Scientist: The target is a SAM-dependent methyltransferase from Bdellovibrio: MQLIFDQLLPGQPVWDFCCDHGILGISAYRSGLFPEVYFVDQVAHIMDQLRARFSEKHFDELSTSRAEFFTSAGEDLDTVLKGNVVIAGVGTHTIFKILNSLHQKDLLQAQRVILCPQNYEDKLIGFLSEIPNFQYEFCNEHYEFVERGRARKLLILHKKSVMESV

The starting minibinder is: HKISASELMRELLEPAFEPADELARDPELAEREARELAERVRRELGGDPELAERAARRLYEIVMRLVPMVARRQRAARQ

Co-folded model of the target and the binder:
């Protein structure tokens, strides 16, 4: 979790595609370093628990961020995503479906996309490389770590710069 | 209607998300700005002194963290 937090671009929004609990998004919200934090999960009771935490006495008293909650499958979002997008704790097929759908709708406008698939990160890299006109490239800075006896990778994508001929 | 402590802090924090070049390059200027914002919070929330003090200290801490981080990101993006 700290590893992902350290990769967020400060001063920009954070989109947390919560696999459960929204812990990253809550940390971003409480840090004050991000103006907006968006929580996305299709599971209604997970989102209800998260909303309830934000309604607790004193949870929101001194917050400097805004939080918004989308009870939605990620691929079904219909708003523009800017800043940071984080998708962790789900399978490669789900990540690809989300990113491909958002790309096809021209909604994926985040400057940084951070991915931590549960398995098969090499397949995810391959799938993303096949998306026509995908606006992201893999960062040379990515992290390998072990979680519950499994080797995991944190995949960091940067939005490609648009360069004009001089 | 009254502005909440959160809303006030959000409004005051907004320039720190994209700091001006002078602020980004000068840590002493950044600290002076953070102190000025904290004092504005104390004045505007003076009806509740405990809340005002907590809000002022929190805003100061956030600005002092945020400005250097954004400045480093801005310099890296130029390279």
């Amino acid at each position: 979790m700290q590893l992902i937090f350290d990769q967020l671009l400060p001063g920009q929004p954070v989109w947390d595609f919560c696999c459960d609990h929204g812990i990253l998004g809550i940390s971003a919200y409480r840090s004050g370093l991000f103006p907006e934090v968006y929580f996305v999960d299709q599971v209604a009771h997970i989102m209800d628990q998260l909303r309830a935490r934000f309604s607790e006495k004193h949870f929101d008293e001194l917050s400097t961020s805004r939080a918004e909650f989308f009870t939605s499958a990620g691929e079904d979002l219909d708003t523009v995503l800017k800043g940071n997008v984080v998708i962790a704790g789900v399978g490669t097929h789900t990540i690809f479906k989300i990113l491909n759908s958002l790309h096809q709708k021209d909604l994926l406008q985040a400057q940084r996309v951070i991915l931590c698939p549960q398995n098969y990160e090499d397949k995810l890299i391959g799938f993303l490389s096949e998306i026509p006109n995908f606006q992201y490239e893999f960062c040379n800075e990515h992290y390998e770590f072990v979680e519950r006896g499994r080797a995991r990778k944190l995949l960091i994508l940067h939005k490609k710069s648009v360069m004009e001929s001089v | 209607h009254k502005i909440s402590a959160s809303e006030l802090m959000r409004e005051l924090l907004e320039p720190a998300f994209e700091p001006a070049d002078e602020l980004a390059r000068d840590p002493e200027l950044a600290e002076r700005e953070a102190r000025e914002l904290a004092e504005r919070v104390r004045r505007e929330l003076g009806g509740d002194p405990e809340l005002a003090e907590r809000a002022a200290r929190r805003l100061y801490e956030i600005v002092m963290r945020l400005v250097p981080m954004v400045a480093r990101r801005q310099r890296a993006a130029r390279q």

Every structure and binding outcome here is a prediction, with no measurement behind it.

The first round is S6A+F17I+R65K. Binder S6 hydrogen-bonds to the backbone of target E61 and S63, F17 rests on target G11 and P35, and R65 on target L33. What's this likely to do to binding?

Colleague: Likely diminish it greatly. No reliable complex emerges. Alanine lacks serine's hydrogen-bonding hydroxyl and isoleucine lacks phenylalanine's broad ring, so either may contribute.

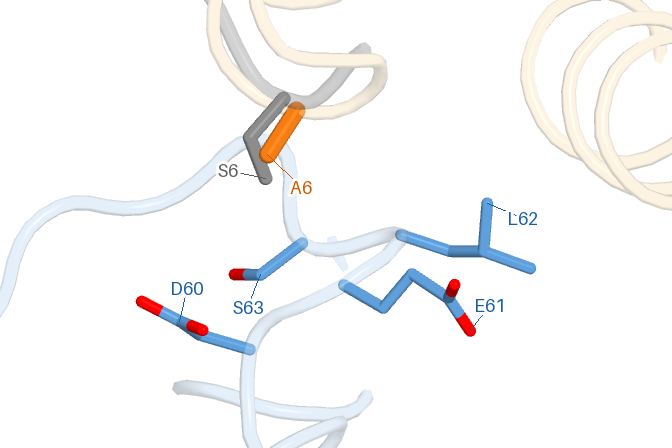
Binder swap S6A near target E61 and S63, with the old side chain gray, the new one orange and target residues blue. Throughout, dashed lines are the polar contacts of just the one model drawn; only those that persist from model to model count as bonds in the text.

Scientist: In R57Q+M69H+R73L, binder R57 has no lasting contact, M69 lies against target P10 and L33, and R73 against target L9. Does this bring stronger binding than the start?

Colleague: No, predicted binding weakens sharply. The binder's placement is uncertain, so contacts can't say which swap is responsible.

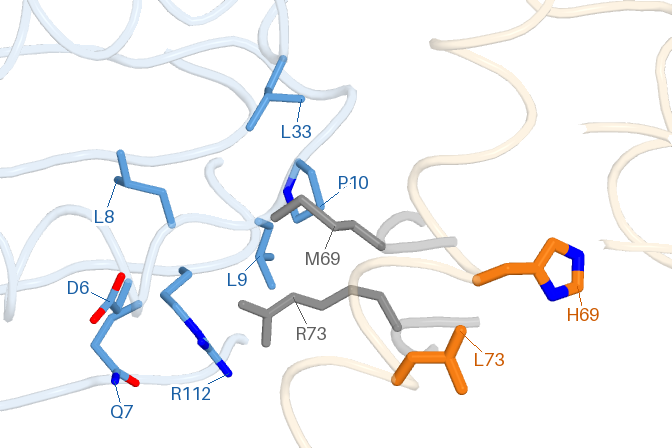
Binder swaps M69H+R73L near target L9, P10 and L33.

Scientist: Next is S6R+M9L+P19R. Binder S6 bonds to target E61 and S63, M9 touches target L62 and T64, and P19 has no regular partner. Is this expected to be affinity-enhancing or affinity-reducing?

Colleague: Expected to be neither, so the start remains the current lead. Binder R6 touches target S63 and bonds to its backbone, L9 retains target T64, and R19 stays unengaged. Those surviving contacts may suffice.

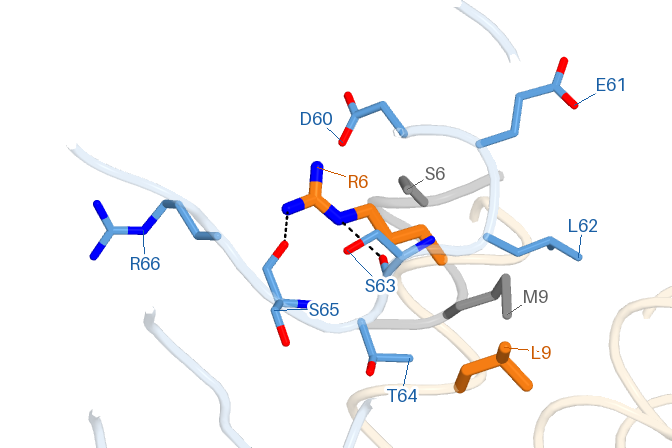
Binder swaps S6R+M9L near target L62, S63 and T64.

Scientist: With F17M+A55V+R65P, binder F17 starts against target G11 and P35, A55 grazes target L62, and R65 meets target L33. Does it help or harm binding?

Colleague: Harms it badly, by prediction, leaving no dependable pose. Proline lacks the backbone NH that a helix uses for hydrogen bonding, so it may distort the binder's third helix.

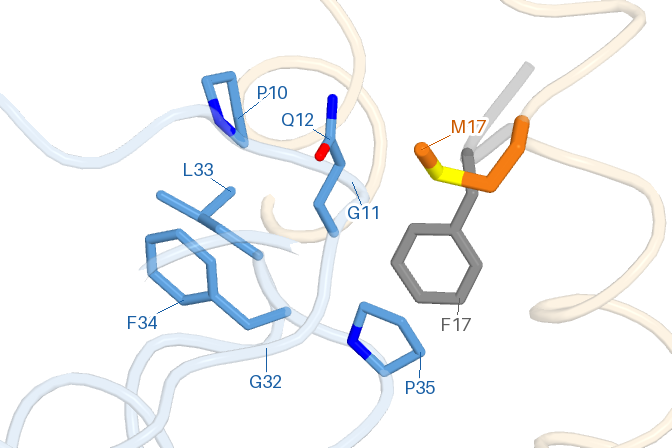
Binder swap F17M near target G11, L33 and P35.

Scientist: S6N+I62T+R73Y replaces the binder serine bonded to target E61 and S63, the isoleucine on target G32 and T64, and the arginine on target L9. Is it an upgrade or a downgrade?

Colleague: A large predicted downgrade, with no trustworthy placement. Smaller, more polar threonine might fill isoleucine's space poorly, though all three swaps are suspects.

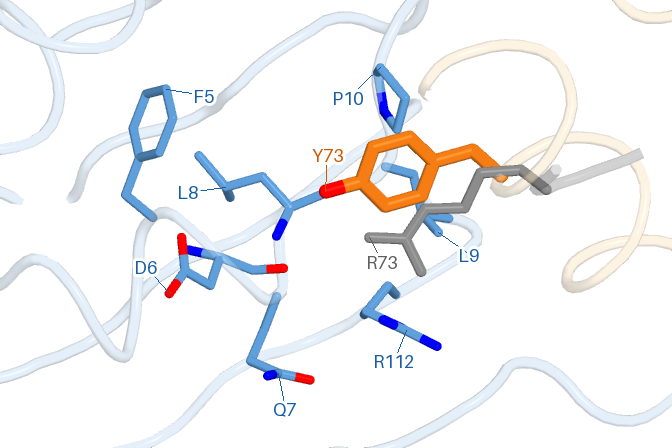
Binder swap R73Y near target Q7, L9 and R112.

Scientist: In R54Y+R65F+V70Y, binder R54 forms a salt bridge with target E61, R65 touches target L33, and V70 target P10. What's the likely effect on binding?

Colleague: Likely a steep drop, and the complex is unresolved. Tyrosine cannot keep the salt bridge, and three new aromatic rings may crowd the target's loops.

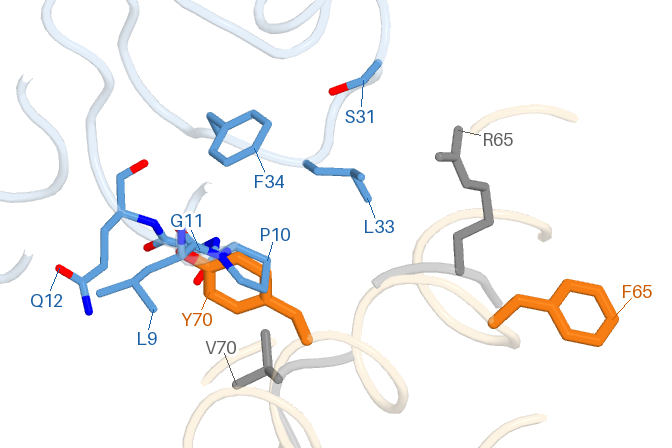
Binder swaps R65F+V70Y near target P10, S31 and L33.

Scientist: Now M9L+P19Q+M69H. Binder M9 contacts target L62 and T64, P19 has no steady partner, and M69 contacts target P10 and L33. Does stronger binding result?

Colleague: Yes, stronger binding is predicted, and this becomes the current lead. Binder H69 keeps target P10 and L33, adds target F5 and D6, and hydrogen-bonds to the backbone of target L8. Binder R65 gains packing and a backbone hydrogen bond with target S31. Binder L9 holds target T64, while Q19 stays free. Histidine's ring can both pack and hydrogen-bond, which plausibly suits this partly polar patch, but its contribution isn't isolated.

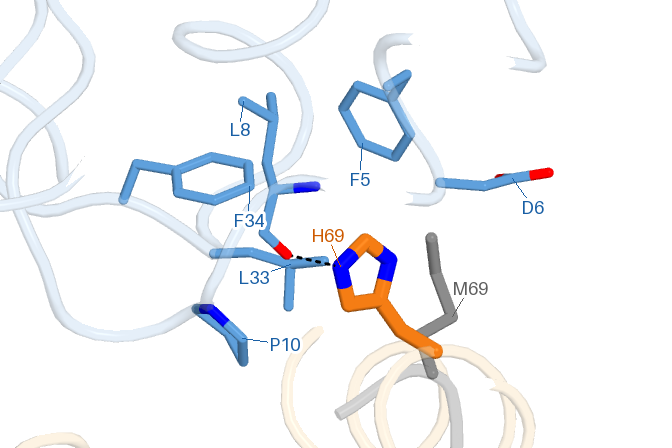
Binder swap M69H near target F5, D6, L8, P10 and L33.

Scientist: For L51R+R54K+L66I, binder L51 brushes target E61 and L62, R54 pairs with target E61, and L66 sits on target P10 and L33. Is this expected to enhance or reduce affinity?

Colleague: Expected to reduce it greatly, with no convincing pose. Even conservative swaps may matter: lysine has less reach than arginine, and isoleucine branches nearer the backbone than leucine.

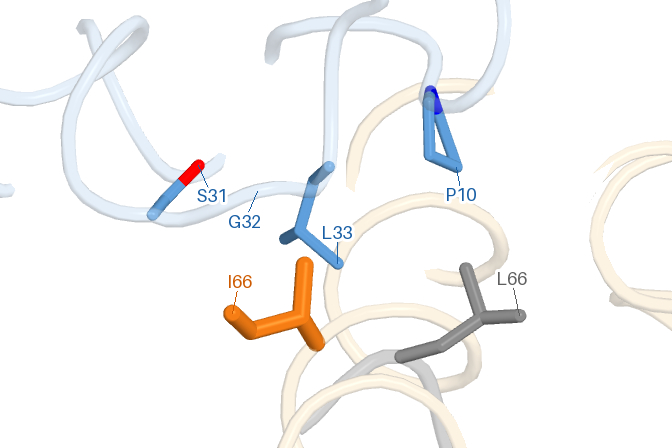
Binder swap L66I near target P10 and L33.

Scientist: In A5M+L13P+L51E, binder A5 skims target L62, L13 presses on target T64, and L51 skims target E61 and L62. Plainly, does it help or harm?

Colleague: It harms predicted binding severely, and no clear complex forms. Proline might disrupt the binder's first helix, though the other swaps could contribute.

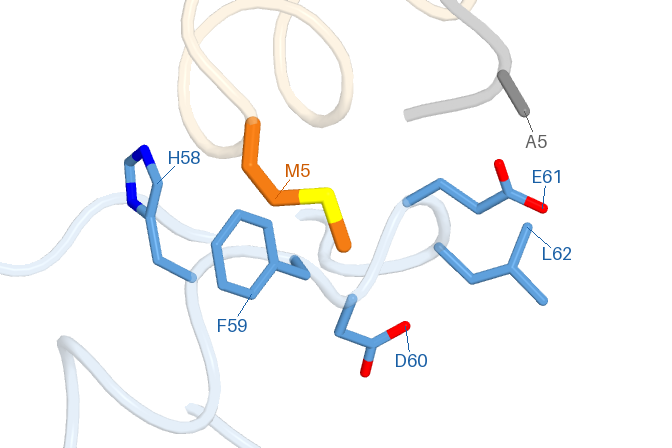
Binder swap A5M near target E61 and L62.

Scientist: Take F17H+R58P+L66V. Binder F17 now touches target G11 and L33, R58 hydrogen-bonds to the backbone of target R30, and L66 covers target P10 and L33. Upgrade or downgrade?

Colleague: A major computed downgrade, without a credible pose. A proline within the helix and reduced nonpolar cover around target L33 are both plausible causes.

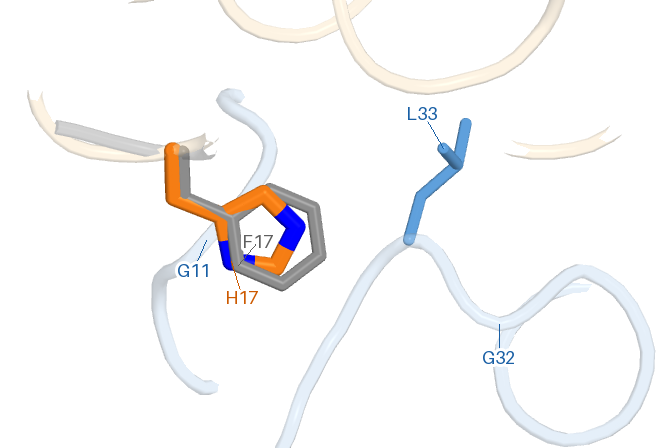
Binder swap F17H near target G11, G32 and L33.

Scientist: In L51K+R58M+R73W, binder L51 grazes target E61 and L62, R58 bonds to target R30, and R73 lies on target L9, close to the target's likewise positive R112. What's this likely to do to binding?

Colleague: Likely diminish it considerably. The placement is unreliable, but methionine can't supply arginine's hydrogen bond, and tryptophan may be too bulky here.

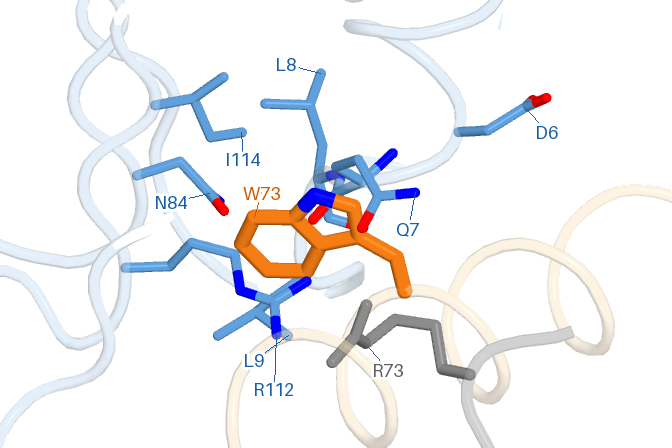
Binder swap R73W near target Q7, L9 and R112.

Scientist: R73L alone replaces that same binder arginine beside target L9 and R112. Does it bring stronger binding than the current lead?

Colleague: Yes, much stronger in the prediction, and the swap is kept. Binder L73 nestles against target Q7 and L9. Leucine probably relieves repulsion from target R112 while offering a compact nonpolar surface. Tyrosine and tryptophan also remove the charge, so their rounds may suffer from bulk or from the accompanying swaps. Since the second round also includes M69H+R73L, its loss points to R57Q or the absence of M9L+P19Q.

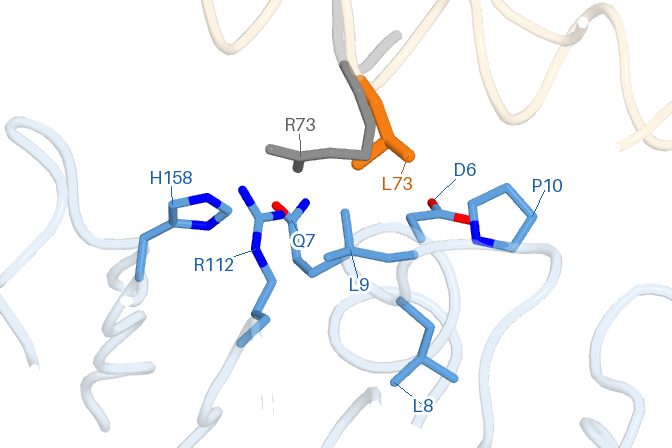
Binder swap R73L near target Q7, L9 and R112.

Scientist: L59I changes a residue in the binder's third helix with no consistent target contact. Is it expected to be enhancing or reducing?

Colleague: Expected to be neither, so L59 stays. Isoleucine doesn't engage the target either, and presumably serves similarly within the binder.

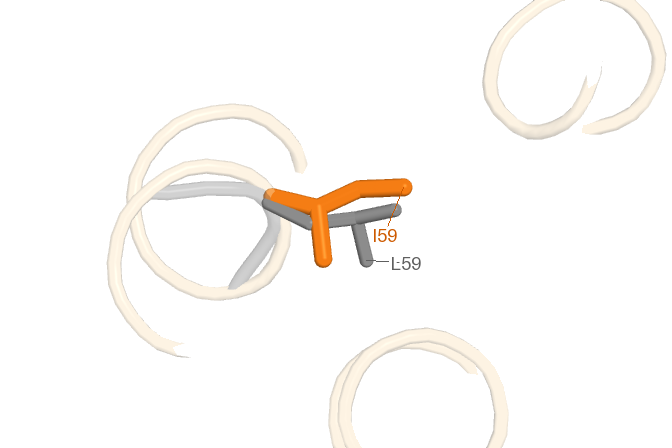
Binder swap L59I, with no target residue close enough to draw.

Scientist: R58H replaces the binder arginine bonded to the backbone of target R30. Does it help or harm binding?

Colleague: Neither, really, as predicted, and R58 stays. Histidine loses that bond but leans on target L62. The new packing may compensate, or the bond may matter little.

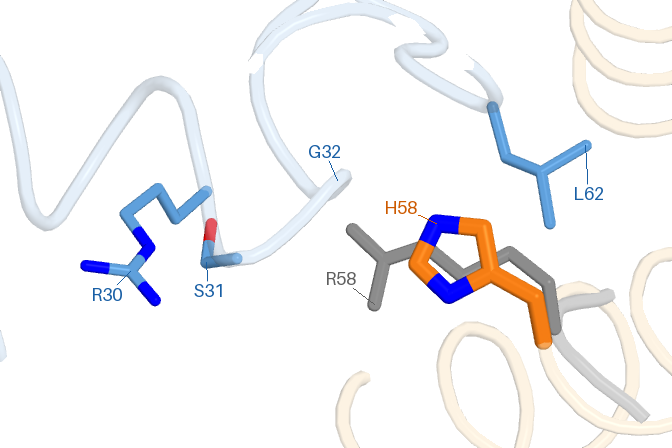
Binder swap R58H near target R30 and L62.

Scientist: P15R+E28P+P68D changes the binder's first, second and third helices respectively, at positions without stable target contacts. Upgrade or downgrade?

Colleague: A predicted upgrade, and all three carry forward. None of the new residues engages the target steadily, and binder I62 loses contact with target T64, so contacts don't explain the gain. Removing prolines from the two contacting helices might steady them, but another proline arrives and no swap is isolated.

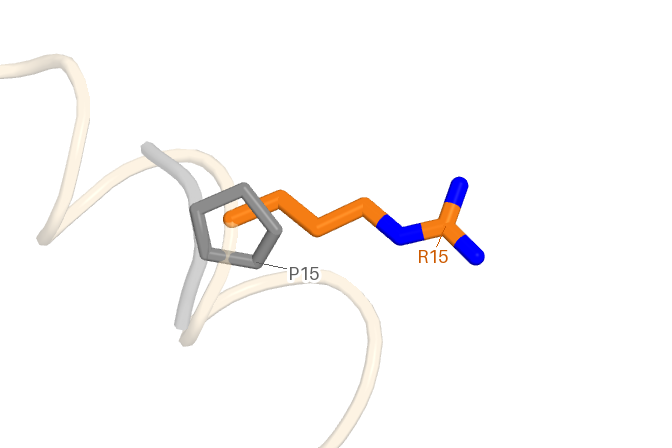
Binder swap P15R, with no target residue close enough to draw.

Scientist: Which design comes out best overall?

Colleague: The one carrying M9L+P15R+P19Q+E28P+P68D+M69H+R73L, predicted to bind far better than the start, with a confidently modelled interface: HKISASELLRELLERAFEQADELARDPPLAEREARELAERVRRELGGDPELAERAARRLYEIVMRLVDHVARLQRAARQ

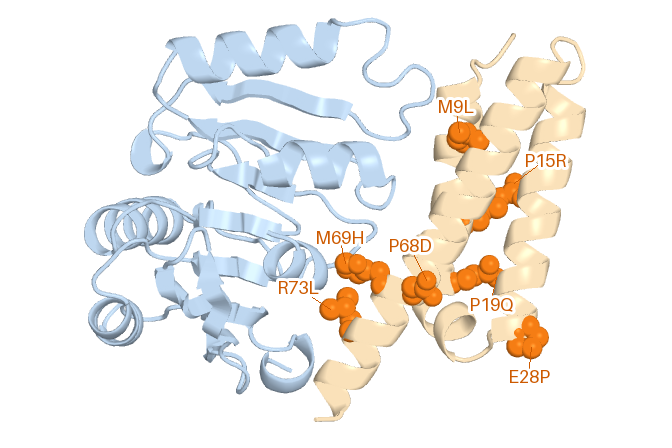
The final complex, with the target pale blue, the binder pale orange and side chains that differ from the start as orange spheres.

Scientist: What does this target want from a binder?

Colleague: The predictions favor two helices laid mostly against target loops, combining nonpolar packing with hydrogen bonds to the target's backbone. On the binder's third helix, the clearest preference is uncharged leucine at 73, beside target Q7. Binder H69 offers a ring that packs and bonds to target L8, while R65 bonds to target S31. Nonpolar binder L66 covers target P10 and L33, and I62 covers target G32. Binder position 58 accepts arginine or histidine.

On the first helix, the favored design has a hydrogen-bond donor at 6 for target S63, leucines at 9 and 13 for target T64, and phenylalanine at 17 for target G11 and L33.

The predictions disfavor positive charge near target R112. More tentatively, since these come only in combination, they disfavor prolines at binder 13, 58 and 65, large aromatics at 65, 70 and 73, and smaller or reshaped side chains at 17, 62 and 66.